User: The target is a DUF1851 domain-containing protein from Saprospirales.

Target sequence: MHSIEPHFRWRDEYMAEQDERSPFYGREYSEFYFENKIYNYLIHPQWDEFGSETLYLKILFVDYERGYAIIELIGEWNDTLNNDMGCLKDELLDLLQGEGIRYFLLIMENVLNFHGSDDSYYEAFVEDLDEEEGWCCFLNLRQHLSDEMEAHDLHEHIYFGAPFNELNWRPQKPLHLFLQIKEKIRAMDEPVYFLD

Starting minibinder: LPRKYRIVLQVAEQIADAMSPADRELLMNYYNVFASVLASENATQQDKEDSYELLRDYIYDWLRNDGGGLAEEYLAALAQ

Folding the sequences together gives this model.
């Protein structure tokens, strides 16, 4: 975990610490001091905390004109211990949605565990997005987490599963990743000859 | 279908076999997203132009670096 850093290749186009509409505006990062932890494991200082003891994130890109945000996560998503969905909604998602963001792409490949409770925060968040014809999608979700999330009925609110996994997203531009996911979701809702 | 859209789709199909496997994978990803947007009744004009420009620029960059001078002919065809 400490050697894993957030994706850095889009930083020449977007930095959350330089975005006045971002909750991380003005934040500074140490290159040498690792302070944040997931349990006993130090994590790279480029990851942002938002109130969880076990889950960290980085806003990789925000496009306010097109209304999408791409967010990378690391650690353990624990709704029971930390109220992680509630904290994430209050500290980040609601703020971005208030600035017009309605498409949320969450990159989940470094989220190793999920502990759910009920789905009320997920339902509340997605109901607000549905009014804007927006959505939330989990990308590269590990199979074990996918099974646990389905057991908590999260698939009724969040897009995830096979069409959104094993994506080679890092060499893509943010806009291309967004358009790719948007078209996958549209095809699921309006079945055309691309669904098998 | 606008002529510029047809040209980038055709050029992508013609150059794919000459690319490395990694470059071809990314090319086909750009190509398939653009084709899907074009097939959609509900895609916005912005989605069409965005996906066009992404494929257009990827093809140009590849041709400039690896295409043996064909980049100028490609731009000329698009300008028509």
């Amino acid at each position: 975990m400490h050697s894993i850093e957030p994706h850095f290749r889009w930083r020449d186009e977007y930095m959350a610490e330089q975005d006045e509409r971002s909750p991380f505006y003005g934040r500074e990062y140490s290159e040498f001091y690792f302070e944040n932890k997931i349990y006993n494991y130090l994590i790279h200082p480029q990851w942002d905390e938002f109130g969880s003891e076990t889950l960290y994130l980085k806003i990789l890109f925000v496009d306010y004109e097109r209304g999408y945000a791409i967010i990378e996560l690391i650690g353990e998503w624990n709704d029971t211990l930390n109220n992680d969905m509630g904290c994430l909604k209050d500290e980040l998602l609601d703020l971005l949605q208030g600035e017009g963001i309605r498409y949320f792409l969450l990159i989940m490949e470094n989220v190793l565990n999920f502990h759910g409770s009920d789905d009320s925060y997920y339902e509340a968040f997605v109901e607000d997005l549905d009014e804007e014809e927006g959505w939330c999608c989990f990308l590269n979700l590990r199979q074990h987490l996918s099974d646990e999330m389905e057991a908590h009925d999260l698939h009724e609110h969040i897009y995830f599963g096979a069409p959104f996994n094993e994506l080679n997203w890092r060499p893509q531009k943010p806009l291309h990743l967004f358009l790719q996911i948007k078209e996958k979701i549209r095809a699921m809702d309006e079945p055309v000859y691309f669904l098998d | 279908l606008p002529r510029k859209y047809r040209i980038v789709l055709q050029v992508a199909e013609q150059i794919a076999d000459a690319m490395s496997p990694a470059d071809r994978e990314l090319l086909m990803n750009y190509y398939n997203v653009f084709a899907s947007v074009l097939a959609s009744e509900n895609a916005t004009q912005q989605d069409k132009e965005d996906s066009y420009e992404l494929l257009r620029d990827y093809i140009y960059d590849w041709l400039r670096n690896d295409g043996g001078g064909l980049a100028e002919e490609y731009l000329a065809a698009l300008a028509q």

Advisor: Every structure and outcome here comes from computation, not from measurement.

User: Is binding gained or reduced with D50T+L54T in the binder?

Advisor: Greatly reduced, by prediction. In the starting design, our baseline, D50 forms a salt bridge with target R66 and rests against target L175, while L54 lies against target L175 and H176. With two threonines, the binder has no reliable placement, and neither swap can be blamed alone.

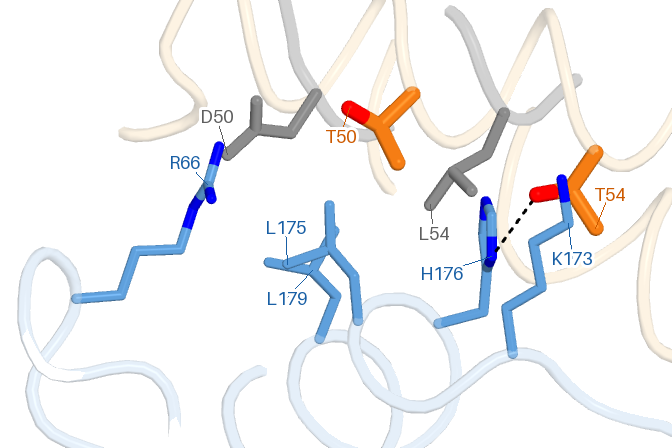
D50T+L54T near target R66, L175 and H176, with old side chains gray, new ones orange and target residues blue. Each close-up shows one of several predicted models, with close polar atoms joined by dashes; some don't hold up in repeat predictions, and the text doesn't count them.

User: What does D50Q do to the strength of the complex?

Advisor: It weakens the predicted complex sharply. Glutamine is neutral, so it cannot keep the salt bridge to target R66. No dependable binding mode remains, which suggests that this charge pair is an anchor.

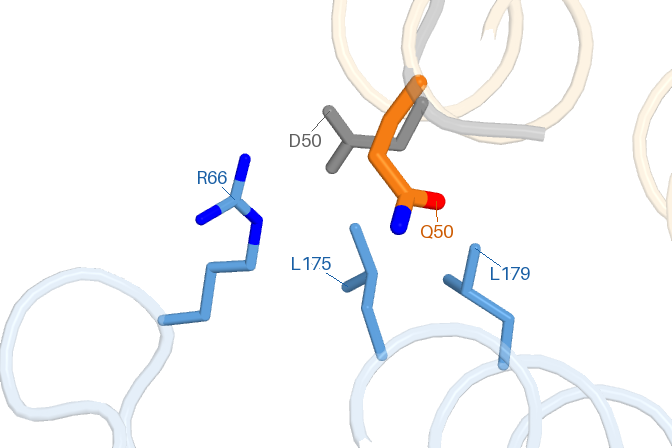
D50Q overlaid on the earlier design's pose, beside target R66, L175 and L179.

User: Does Q46D make the association less stable?

Advisor: No, predicted stability is about the same, and the baseline stays. Q46 hydrogen-bonds to target E65 and leans on target R66, whereas aspartate makes no lasting contact. Binder S36 also loses its hydrogen bond to target R186, so these contacts appear dispensable.

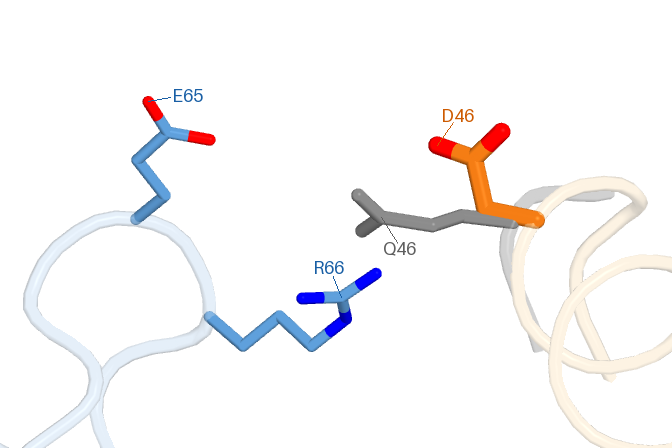
Q46D beside target E65 and R66.

User: How would you classify the effect of L26M+L54Y on binding?

Advisor: As a large predicted decrease. L26 only grazes target P171 and Q172, while L54 sits against target L175 and H176. The variant cannot be placed with confidence. Tyrosine may crowd the interface, but this step does not separate the swaps.

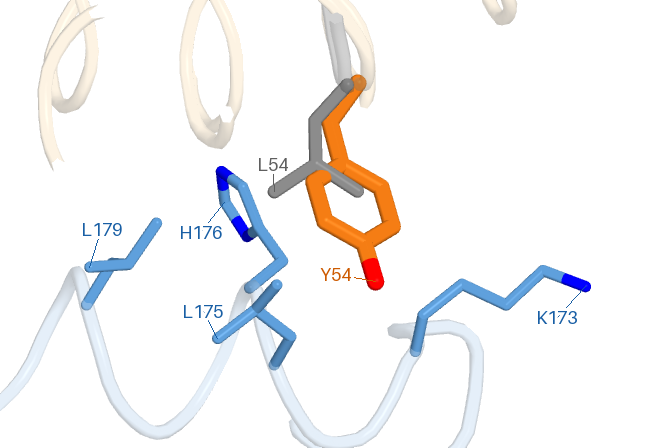
L54Y among target K173, L175, H176 and L179.

User: Does D47S gain or lose binding?

Advisor: It loses predicted binding. D47 forms a salt bridge with target K182, despite lying near the like-charged target E183. Serine hardly reaches that lysine, so the lost attraction probably outweighs any relief from repulsion.

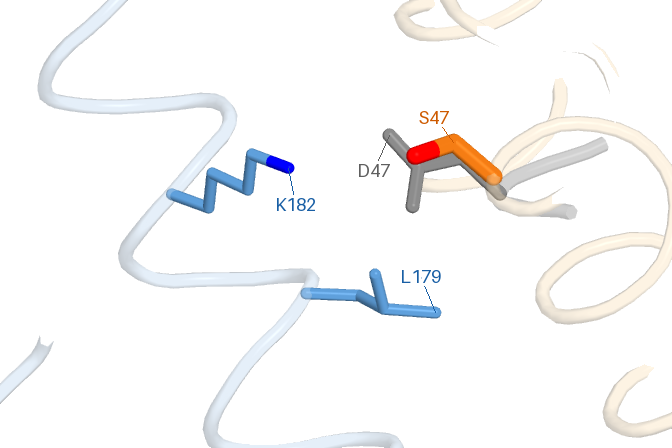
D47S beside target L179 and K182.

User: How does Y30E+S40Q affect the strength of the complex?

Advisor: The modelled complex is much weaker. Y30 lies against target H176, and S40 touches and hydrogen-bonds to target R186. The variant has no trustworthy pose. Trading an aromatic ring for a charge, lengthening the loop side chain, or both could be responsible.

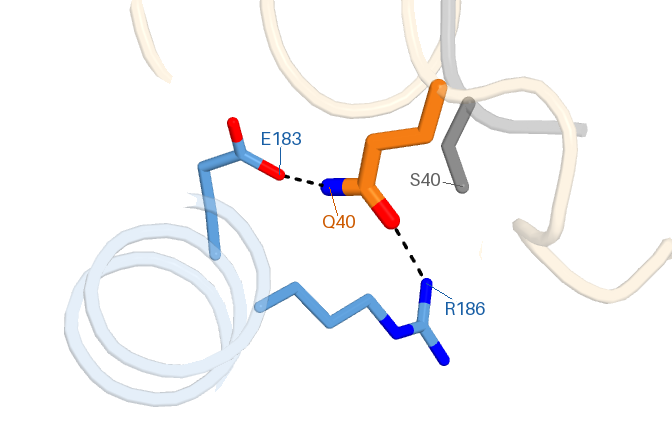
S40Q beside target E183 and R186.

User: Is the association less stable with D50N+L54A?

Advisor: Yes, it is predicted to be far less stable, with no clear binding mode. Asparagine keeps aspartate's size but lacks the charge that pairs with target R66, and alanine offers little surface to target L175 and H176. Either loss could matter.

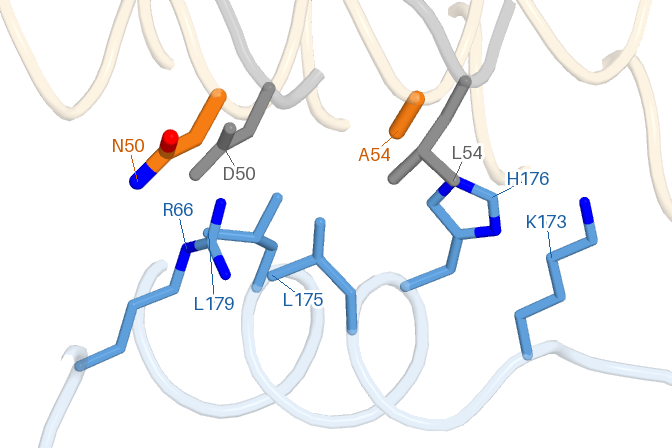
D50N+L54A near target R66, L175 and H176.

User: Is binding increased, decreased or unchanged with S36Y?

Advisor: Decreased, in the prediction. Serine hydrogen-bonds to target E183 and R186, while tyrosine only rests against the glutamate. Binder L54 gains contact with target K173, but that apparently does not make up for losing a small, well-placed hydroxyl.

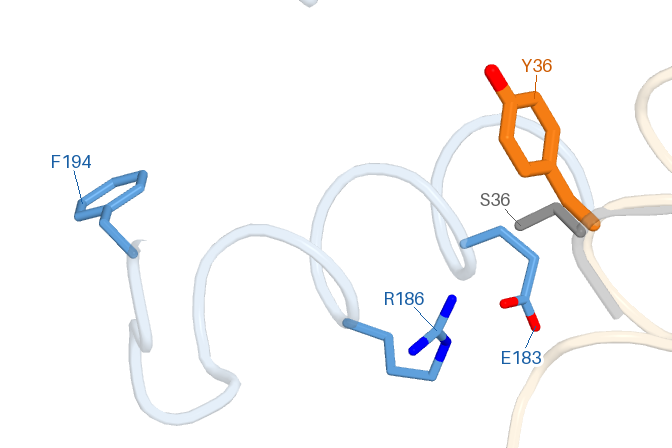
S36Y near target E183, R186 and F194.

User: Is binding gained or reduced with Q80R?

Advisor: Neither; predicted binding is about the same. The binder's C-terminal residue makes no persistent target contact as glutamine or arginine. The starting design remains the baseline.

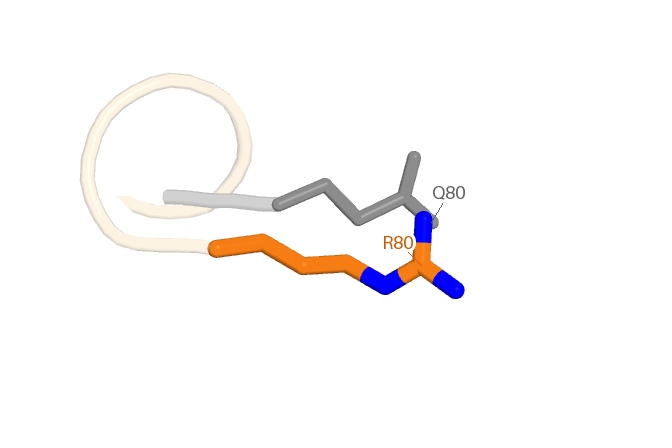
Q80R, with no target residue close enough to draw.

User: What does L54Y alone do to the strength of the complex?

Advisor: It greatly weakens the predicted complex. Leucine fits against target L175 and H176, but with tyrosine the binder's position becomes uncertain, perhaps because the ring is too bulky. This swap alone could account for the L26M+L54Y result.

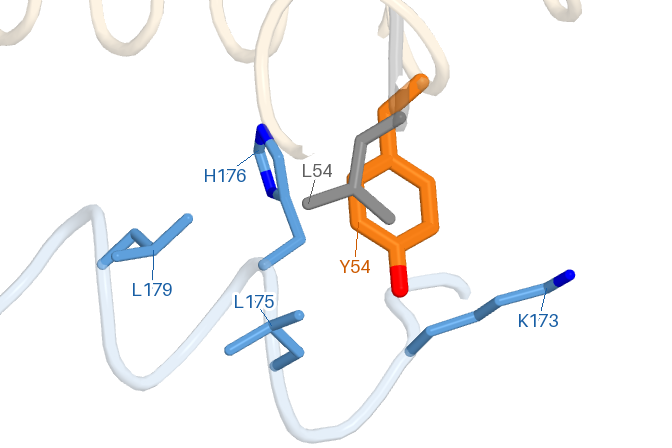
L54Y beside target K173, L175, H176 and L179.

User: Does N42R+D47E make the association less stable?

Advisor: No, it is predicted to be far more stable, and this variant becomes the baseline. E47 keeps the salt bridge to target K182, packs against it, and adds a bridge to target R186, though target E183 is still near. R42 gives up asparagine's hydrogen bond to target E190 and only skims target R186, D189 and E190.

Elsewhere, binder L54 gains contact with target K173. Binder S36 loses its hydrogen bond to target R186, S40 its packing on that arginine, and Q46 its bond to target E65. Glutamate's longer reach is a plausible reason for the gain, but neither swap is tested alone.

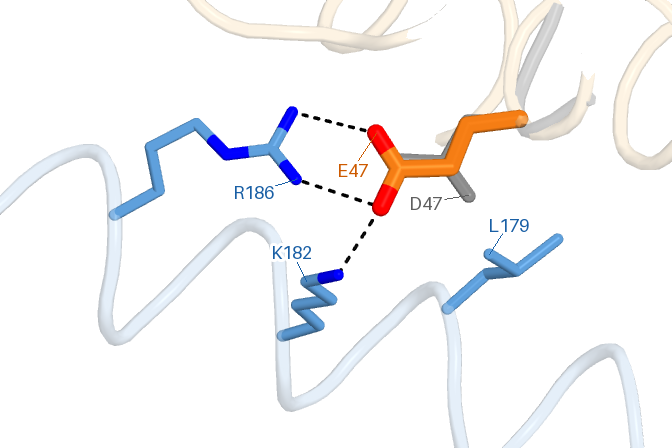
D47E beside target L179, K182 and R186.

User: How would you classify the effect of S40Q+A43I on binding?

Advisor: As a large predicted decrease from the new baseline. In the binder's loop, S40 hydrogen-bonds to target R186 and E190, whereas glutamine merely lies against the arginine. A43 brushes target R186, and isoleucine makes no consistent contact. Binder E47 also loses its bridge to target R186, so the larger side chains may disrupt this polar network.

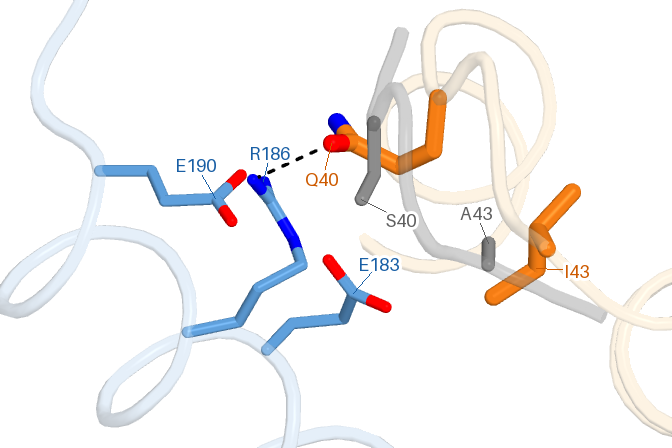
S40Q+A43I near target E183, R186 and E190.

User: Is binding gained or reduced with V33H+S40K?

Advisor: Sharply reduced in the model, with no reliable placement. V33 nestles against target H176, L179 and Q180, where a larger, polar histidine may fit poorly. Lysine replaces the hydrogen-bonding serine and could bring positive charge near target R186. Either swap could be responsible.

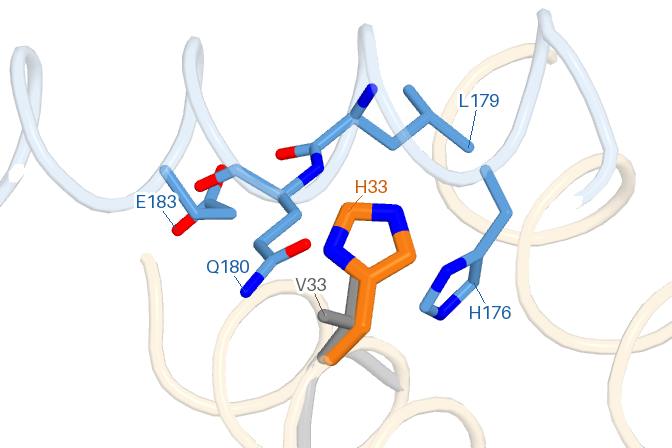
V33H overlaid on the earlier design's pose, among target H176, L179, Q180 and E183.

User: What does N29D+S40N do to the strength of the complex?

Advisor: It weakens the predicted complex. N29 touches target H176 and hydrogen-bonds to target Q180, while aspartate makes only a backbone hydrogen bond with the histidine. N40 trades serine's bonds to target R186 and E190 for one to target E183, and rests on the arginine. Binder S36 gains packing against target E183, Q46 regains its bond to target E65, and E47 no longer sits close to target E183. The lost bonds seem to matter more, though the swaps are not separated.

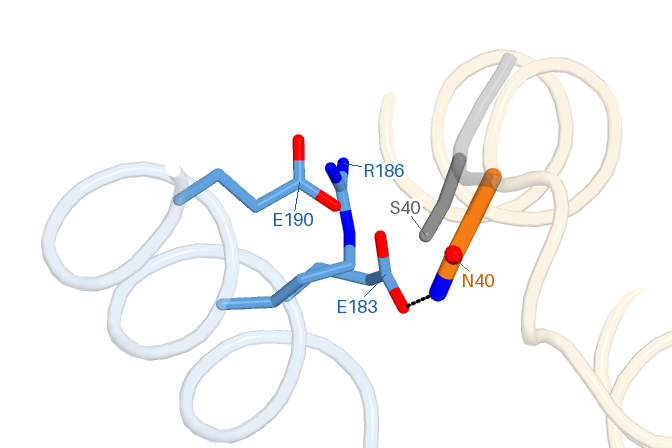
S40N beside target E183, R186 and E190.

User: Does E25D+L26F make the association less stable?

Advisor: Yes, computed stability falls. E25 has a faint contact with target N168 that the shorter aspartate lacks. F26 presses against target P171, which leucine only grazes, and binder Q46 regains its bond to target E65, but binder L54 loses contact with target K173. These mixed changes do not clearly explain the decline.

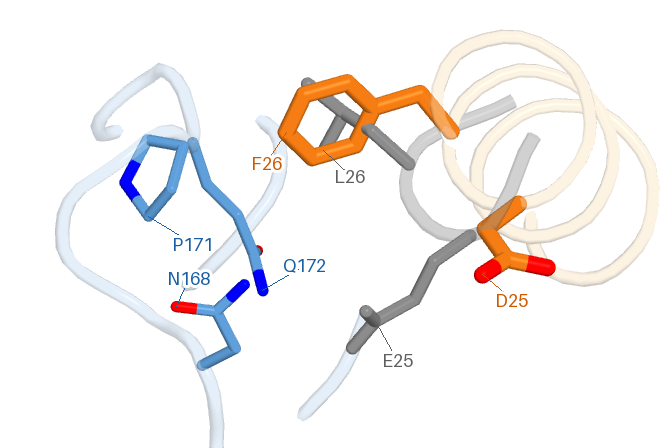
E25D+L26F near target N168, P171 and Q172.

User: Is binding increased, decreased or unchanged with V37L?

Advisor: Increased, by prediction, and this variant becomes the baseline. Both valine and leucine rest against target E183. Binder N29 gains a hydrogen bond to target H176, and Y30 gains one to the backbone of target K173. Binder V33 loses contact with target L179, while E47 is no longer close to the like-charged target E183. The larger leucine may subtly reseat the helix.

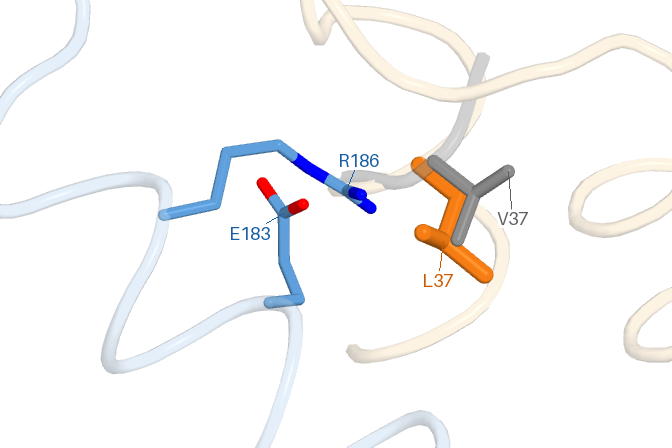
V37L beside target E183 and R186.

User: Which design ranks best overall?

Advisor: The one carrying V37L+N42R+D47E, which is predicted to bind far better than the start and has a confidently modelled interface.

Final sequence: LPRKYRIVLQVAEQIADAMSPADRELLMNYYNVFASLLASERATQQEKEDSYELLRDYIYDWLRNDGGGLAEEYLAALAQ

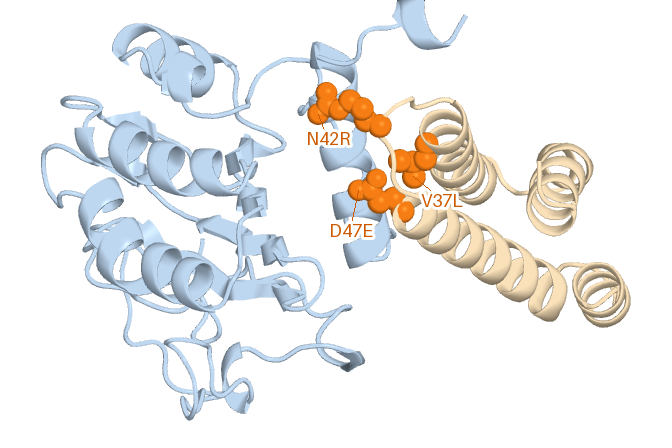
The whole final complex, with the target pale blue, the binder pale orange and the V37L+N42R+D47E side chains as orange spheres.

User: What does this target want from a binder?

Advisor: The predictions favor two acidic anchors on the binder's third helix: D50 for target R66, and E47 reaching target K182 and R186. They also favor leucine at binder position 54, against target K173, L175 and H176.

On the binder's second helix, the favored design has L26 against target P171, and N29, Y30 and V33 gathered around target H176, though none of these is varied alone. Facing target E183, the predictions prefer a small hydrogen-bonding serine at 36 and leucine over valine at 37. In the binder's loop, S40 bonds to target E190 and R42 lies against target R186.

The predictions argue against removing the charge at binder positions 47 or 50, or placing tyrosine at 36 or 54. Every variant with a larger residue at 40 also fares worse, although each carries a second swap.